# Mutations in a helical minibinder against a Bacilli response regulator

Target sequence: MYKIAICDNETSQVNSLESRLSKYFNDADIQCEIDSYDNGERLIKSVLNQSTEYQIIFLDIEMQELNGIEIARILRKVDKDFILIYVTSYEQYTLESFEVSPFRYLIKPVADKKLQEVLKSALVELATRKNYLFYNVGSRHFQIRTDEILMLCSEFGRKIHVELNNKEDISFYGKISLIEEQLPDSSFVKVNSGTIVNMHYIATFSQNVITLINGENVSISRSRRKTVRFLYNQFIERNFGI

Starting binder, 71 residues: SSDRERLERLIERSRAMIAALERAGGDPETRRALRFFQRFLPLLEKDLAAGDVRYVRFFTKMFDDVESELQ

Predicted complex (target, then binder):
């Protein structure tokens, strides 16, 4: 489920964009939650409260007290990963607007075809980054950051157990092969048929056993030892520059 | 007083608020406020280290608003 924020002090603009986004995601059979803000202070306060991490933020520039560029600067100090889309009547590009790494800059009124193209591109970008693992517990939808995951393993009853860094572990129904598709190849490796390890959290690596920073030992299946060693050597080279 | 002095004072107030909320403990409203200030303080500290005072009046208003909601 994607979490989206709209921030614009004009209620009609917020309502129009929310309706158009809801239609797009519903037509695509993709779940989303859209929160609307009529000022930047409320958006920033929500982000600081940790009430929601947004994947996409739609932001008008022409707002009171702080303009949208200033709001984006503050937000980027706490979250570098969200996709920023300006939707505004302000037609003059500035160097300041590019400092916050906006994904797109859209001039009102935004045609439906253009909005759909931008949304499709944003979803592809989010899927490519693989910053989040999405899972369900019953009818409830959840997300966790992939950089917080130490390891994932299959358990009895088709459950996936996820060990997190300095947080309570989670469990949900799932298939390890499908979960693997959501994880970045650059940092995650399958070490046996039921276990995936985040290489950032390996304390020691031997030919047949990995020890994580929490002291847990994980066996590498015989058939995977050469591949896992190769991938770990590549990981070390990329991150530590041997 | 200068905006840099305002920022330094706001940092001091934020540290005091965190300490008070840690002592108060347990209820959901107190824990939510504590999370807010624990993330708010590093923003101010980064601005001070960078000499950036552009947002100090905005941050002061935000502090005052959140503080008033706790009462």
């Amino acid at each position: 489920m994607y979490k989206i924020a709209i921030c614009d002090n004009e209620t009609s603009q917020v309502n129009s964009l929310e309706s158009r986004l809801s239609k797009y995601f519903n037509d695509a059979d993709i779940q989303c939650e859209i929160d609307s803000y009529d000022n930047g202070e409320r958006l920033i306060k929500s982000v600081l409260n940790q009430s929601t991490e947004y994947q996409i933020i739609f932001l008008d520039i022409e707002m009171q007290e702080l303009n949208g560029i200033e709001i984006a600067r503050i937000l980027r100090k706490v979250d570098k990963d969200f996709i920023l889309i300006y939707v505004t009547s302000y037609e003059q590009y500035t160097l300041e607007s590019f400092e916050v790494s906006p994904f797109r800059y859209l001039i009102k009124p935004v045609a439906d075809k253009k909005l759909q193209e931008v949304l499709k591109s944003a979803l592809v970008e989010l899927a490519t980054r693989k910053n989040y693992l999405f899972y369900n517990v019953g009818s409830r939808h959840f997300q966790i950051r992939t950089d917080e995951i130490l390891m994932l393993c299959s358990e009895f009853g088709r459950k996936i157990h996820v060990e997190l860094n300095n947080k309570e572990d989670i469990s949900f129904y799932g298939k390890i092969s499908l979960i693997e598709e959501q994880l970045p190849d650059s940092s995650f490796v399958k070490v046996n048929s039921g276990t995936i390890v985040n290489m950032h959290y390996i304390a020691t690596f031997s030919q047949n056993v990995i020890t994580l920073i929490n002291g847990e030992n994980v066996s590498i299946s015989r058939s995977r030892r050469k591949t896992v060693r190769f991938l770990y050597n590549q990981f070390i080279e990329r991150n530590f520059g041997i | 007083s200068s905006d840099r002095e305002r920022l330094e004072r706001l940092i001091e107030r934020s540290r005091a608020m965190i300490a008070a909320l840690e002592r108060a403990g347990g209820d959901p409203e107190t824990r939510r406020a504590l999370r807010f200030f624990q993330r708010f303080l590093p923003l101010l500290e980064k601005d001070l280290a960078a000499g950036d005072v552009r947002y100090v009046r905005f941050f002061t208003k935000m502090f005052d608003d959140v503080e008033s909601e706790l009462q």

The site on the target is mostly helical. Its hydrophobic residues are I44, V47, L48, L66, I74 and V78, accompanied by the charged E41, K45, E70, R73 and K77 and the polar N49 and Q50. The binder meets it with helix 2, helix 3 and the loop between them.

All structures and binding changes here are computed by a model, and none is measured. Every mutation is in the binder, and each mutant is compared with the parent sequence, the best design up to that point.

## S68G

Should S68G be adopted, the target is predicted to be held more tightly. Neither serine nor glycine at this helix 3 position makes steady target contact, and the binder's D52 loses its salt bridge to target K77, so the contacts do not explain the gain. S68G joins the parent sequence.

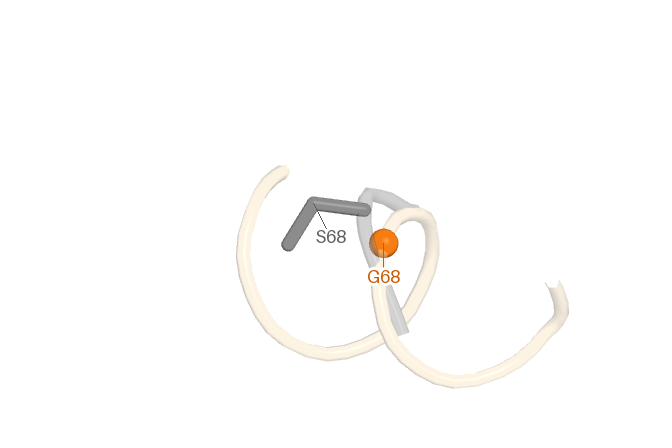
S68G, with the old side chain gray and the new one orange; target residues, blue in these close-ups, are too distant to be drawn. Throughout, dashed lines are the polar contacts of just the one model drawn; the discussion ignores those that don't recur across predictions.

## Y55W

What Y55W produces is much weaker predicted binding. The loop tyrosine lies against target L66, E70 and I74 and hydrogen-bonds to R73, whereas tryptophan leaves the model unsure how the binder sits. The larger ring, which lacks the hydroxyl, may not fit here. Y55 stays.

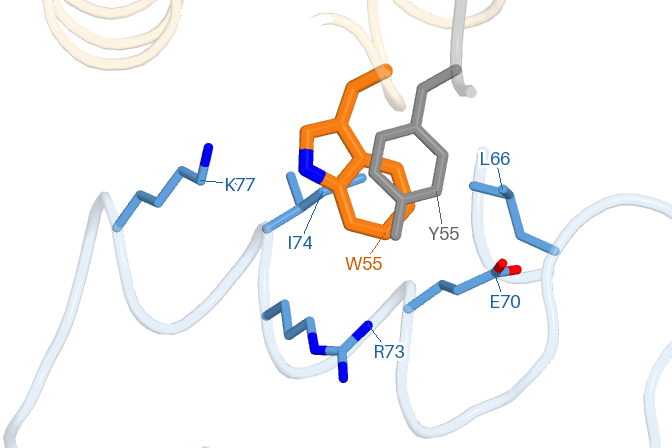
Y55W beside target L66, E70, R73, I74 and K77.

## F36W

Per the model, F36W probably leaves affinity about the same. Both rings rest on target K45, L48 and N49 from helix 2, and tryptophan adds a hydrogen bond to the K45 backbone. Losses elsewhere may cancel this: binder R32 leaves target N49, and binder R39 loses its bond to the target's V47 backbone. F36 stays.

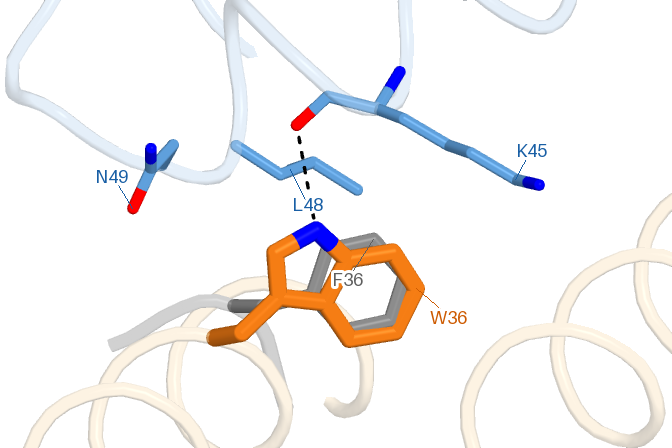
F36W beside target K45, L48 and N49.

## E69S

With E69S, predicted binding goes down sharply. The helix 3 glutamate forms a salt bridge with target K45, which a short, neutral serine cannot replace, and the mutant has no reliable placement. E69 is retained.

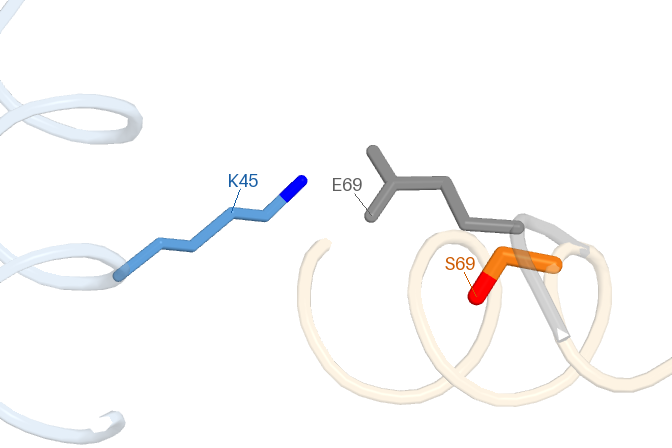
E69S beside target K45.

## E69D

The E69D mutant is likely to bind about as well as the parent sequence. The shorter aspartate makes no steady contact, so the bridge to target K45 appears dispensable. Taken with the serine result, this suggests that negative charge nearby matters more than direct pairing. The parent sequence keeps E69.

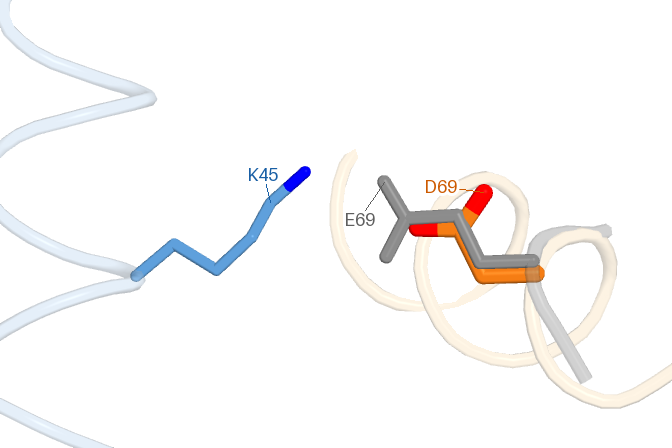
E69D beside target K45.

## R54P and Y55N

The predicted effect of R54P with Y55N on binding is negative. Proline removes a positive loop charge close to target R73 and makes no steady contact itself. Asparagine touches and hydrogen-bonds to target E70 but gives up tyrosine's contacts with L66, R73 and I74. Losing the ring may outweigh any relief of repulsion, though the mutations cannot be separated. Neither is kept.

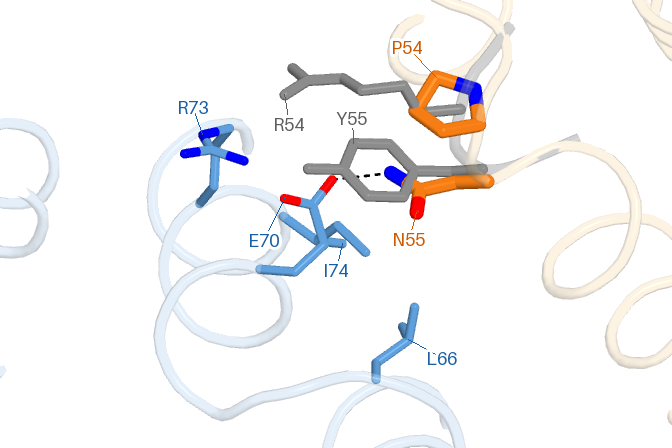
Y55N and R54P beside target L66, E70, R73 and I74.

## F59R

Should F59R be adopted, the target is expected to be held far more weakly. The helix 3 phenylalanine sits against target I74, and with arginine the model finds no convincing arrangement. A positive charge probably suits neither that hydrophobic surface nor the target's nearby K77. F59 remains.

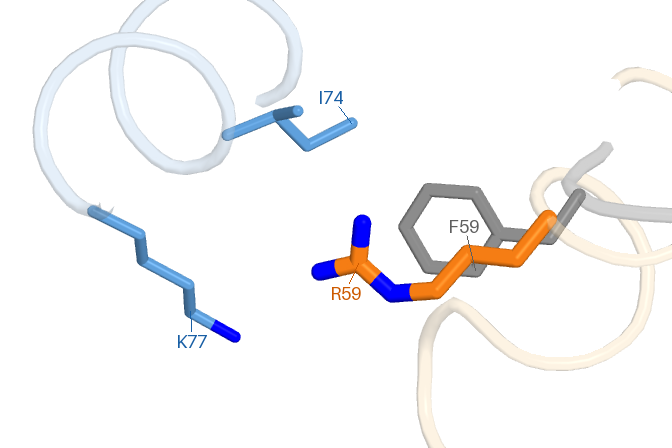
F59R beside target I74 and K77.

## F40M

What F40M produces is essentially unaltered predicted binding. On helix 2, phenylalanine only grazes target L48, while the flexible methionine settles against it. Binder R35 gains contact with target N49, and binder R39 bonds to the target's V78 backbone. However, binder F36 leaves target K45, and binder L43 leaves target L48 and V78. The trade looks even, and F40 stays.

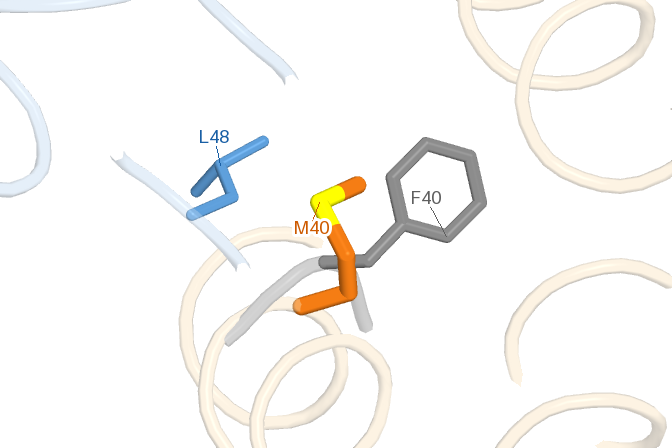
F40M beside target L48.

## E12R and D47F

Per the model, E12R with D47F probably boosts affinity. Position 12, on helix 1, has no steady target contact before or after. On helix 2, phenylalanine exchanges aspartate's salt bridge to target K77 for packing against I74 and K77, whose long side chain offers a nonpolar surface. Binder F40 and L43 gain contact with target L48 and I74 respectively, and binder R39 bonds to the target's Q50 backbone.

Broader hydrophobic coverage is a plausible cause, although neither mutation is tested alone. Both enter the parent sequence.

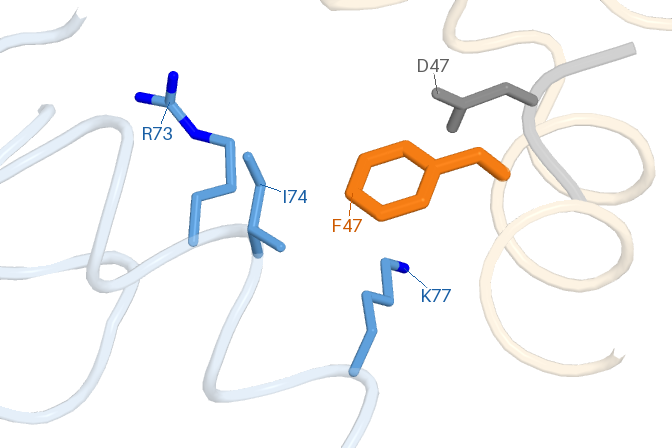
D47F beside target R73, I74 and K77.

## D52N and Y55F

With D52N and Y55F together, predicted binding falls steeply. In the parent's loop, D52 only brushes target R73, while Y55 hydrogen-bonds to it and packs against L66, E70, R73 and I74. The mutant, which cannot be placed with confidence, lacks both the negative charge and the hydroxyl. Either loss could matter beside an arginine. Both mutations are dropped.

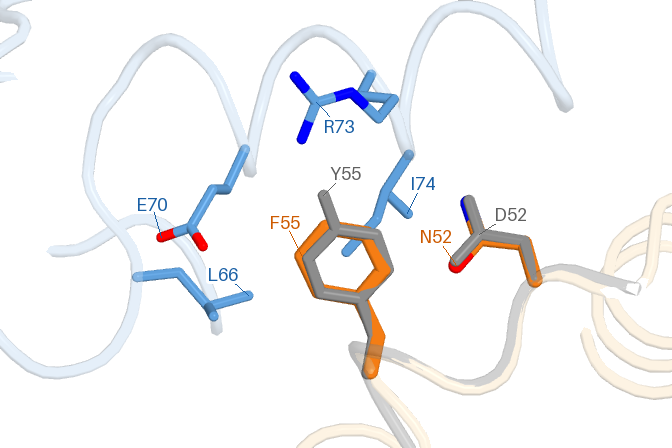
Y55F and D52N, laid onto the parent's pose, beside target L66, E70, R73 and I74.

## R39D and F59Y

The R39D and F59Y double mutant is likely to bind far less avidly than the parent sequence, and its pose is uncertain. From helix 2, R39 lies on target L48 and hydrogen-bonds to the backbone of V47 and Q50. Aspartate has neither its reach nor its donor groups. Tyrosine, meanwhile, adds a polar hydroxyl to the ring that meets target I74. Either could be responsible, and neither is carried forward.

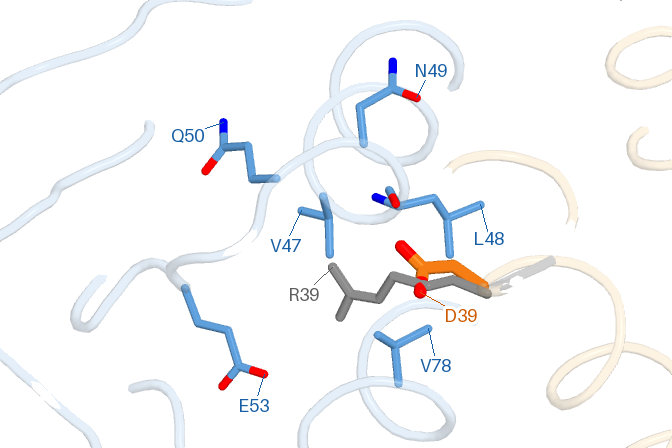
R39D, laid onto the parent's pose, beside target V47, L48, N49, Q50, E53 and V78.

## F36K

The computed effect of F36K on binding is strongly negative. Phenylalanine covers target K45, L48 and N49, while lysine yields no dependable pose. Since tryptophan is tolerated, the problem is probably the missing ring, a positive charge beside target K45, or both. F36 stays.

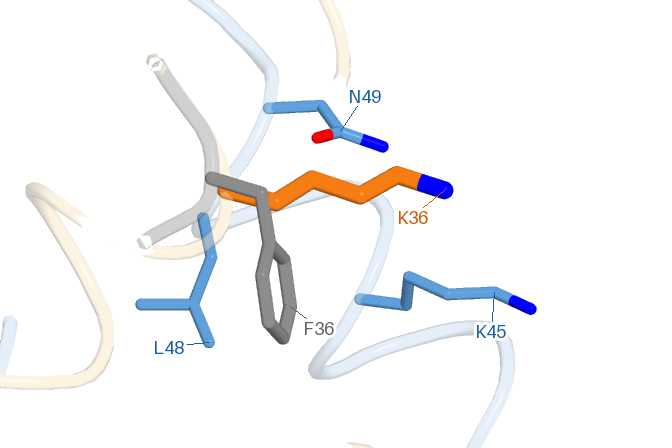
F36K, laid onto the parent's pose, beside target K45, L48 and N49.

## F47W

Should F47W be adopted, the predicted hold on the target becomes much weaker. Phenylalanine fits against target I74 and K77, but tryptophan leaves the binder's position unresolved. Space here may be too limited for a double ring. F47 remains.

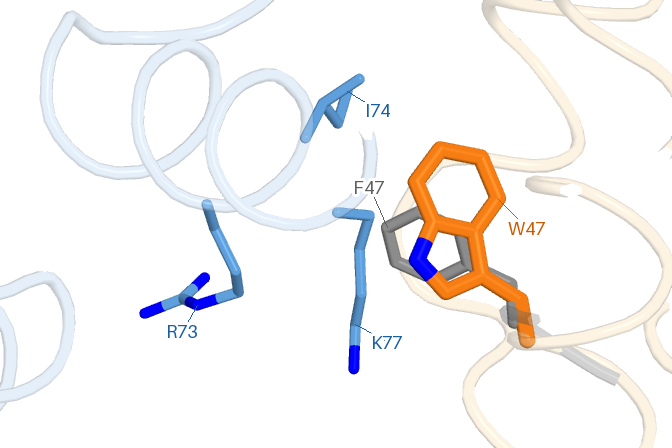
F47W, laid onto the parent's pose, beside target R73, I74 and K77.

## A33G

What A33G produces is tighter predicted binding. Neither residue at this helix 2 position steadily touches the target, and glycine usually destabilizes helices, so the reason is unclear. A33G joins the parent sequence.

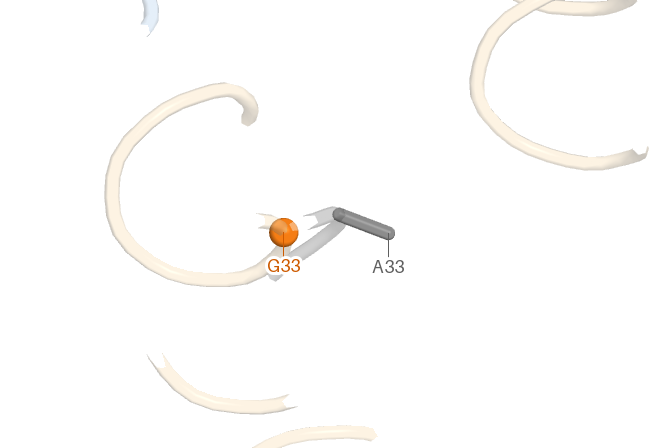
A33G, with no target residue close enough to be drawn.

## E29K

Per the model, E29K probably lowers affinity substantially. This helix 2 position makes no steady target contact with either side chain. The charge reversal might disturb the binder's own electrostatics, but the contacts offer no explanation. E29 stays.

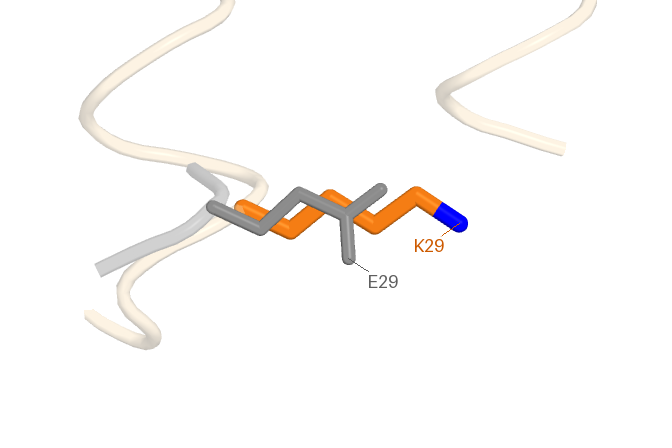
E29K, with no target residue in range to be drawn.

## R39N and R57A

With R39N and R57A, predicted binding drops markedly. Asparagine still touches target L48, and also Q50, but arginine's hydrogen bonds to the V47 and Q50 backbone give way to bonding with the L48 backbone. Position 57, on helix 3, has no steady target contact either way. The shorter reach at 39 is a plausible cause, though R57A may contribute. Neither is kept.

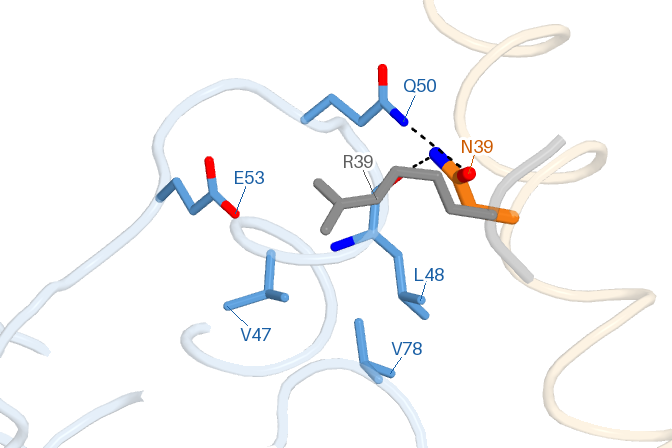
R39N beside target V47, L48, Q50, E53 and V78.

## A16R

The A16R mutant is likely to bind much less avidly than the parent sequence. Neither alanine nor arginine steadily contacts the target from this helix 1 position, so any cause is presumably indirect. A16 stays.

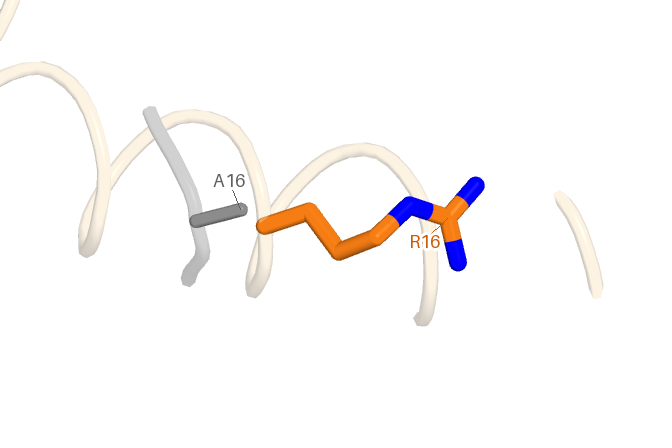
A16R, with no target residue near enough to be drawn.

## L43Q

The modelled effect of L43Q on binding is severely negative. The helix 2 leucine nestles among target L48, I74, K77 and V78, and glutamine gives no trustworthy pose. Burying a polar amide in this largely hydrophobic spot is probably costly. L43 remains.

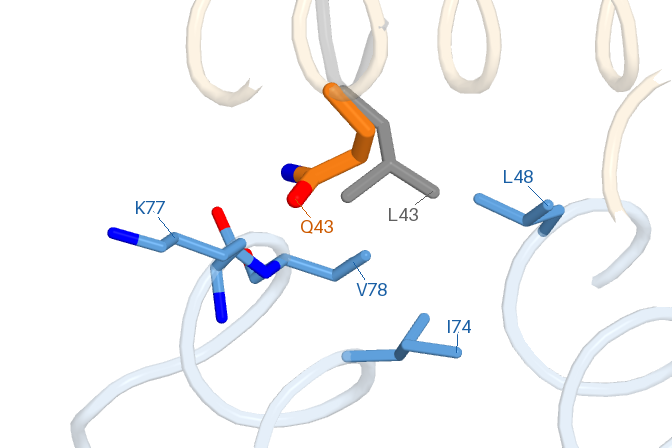
L43Q, laid onto the parent's pose, beside target L48, I74, K77 and V78.

## The resulting design

The best design carries E12R, A33G, D47F and S68G. It is predicted to bind far better than the starting binder, with a confidently modelled interface.

Final binder: SSDRERLERLIRRSRAMIAALERAGGDPETRRGLRFFQRFLPLLEKFLAAGDVRYVRFFTKMFDDVEGELQ

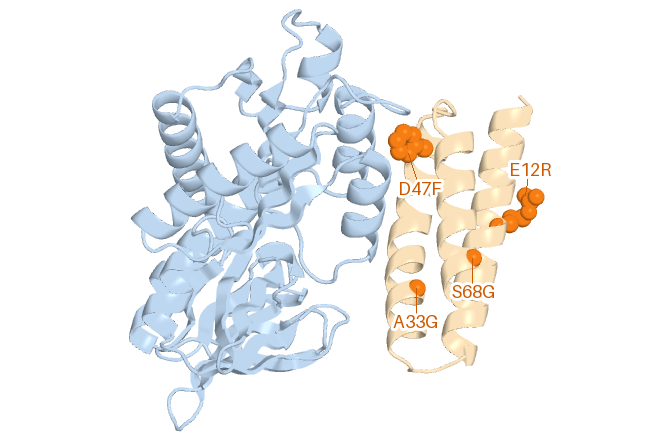
The whole final complex, with the target pale blue, the binder pale orange and the side chains that differ from the start as orange spheres.

## What the target wants

The predictions favor hydrophobic coverage of target L48, I74 and V78. The binder supplies it with leucine at 43, phenylalanine at 47 and 59, phenylalanine or tryptophan at 36, and phenylalanine or methionine at 40. Binder F58 and M62 extend the interface over target E41 and I44, but are untested.

Among polar contacts, the model favors an acidic residue at binder position 69, near target K45. The best design also keeps Y55, which both packs and hydrogen-bonds to target R73, and R39, which reaches the target backbone, although R39 is only ever replaced alongside another mutation.

The predictions argue against lysine at 36, glutamine at 43, arginine at 59, serine at 69 and tryptophan at 47 or 55. Away from the contacts, they favor glycine at 33 and 68 and disfavor E29K and A16R, for reasons the interface does not reveal.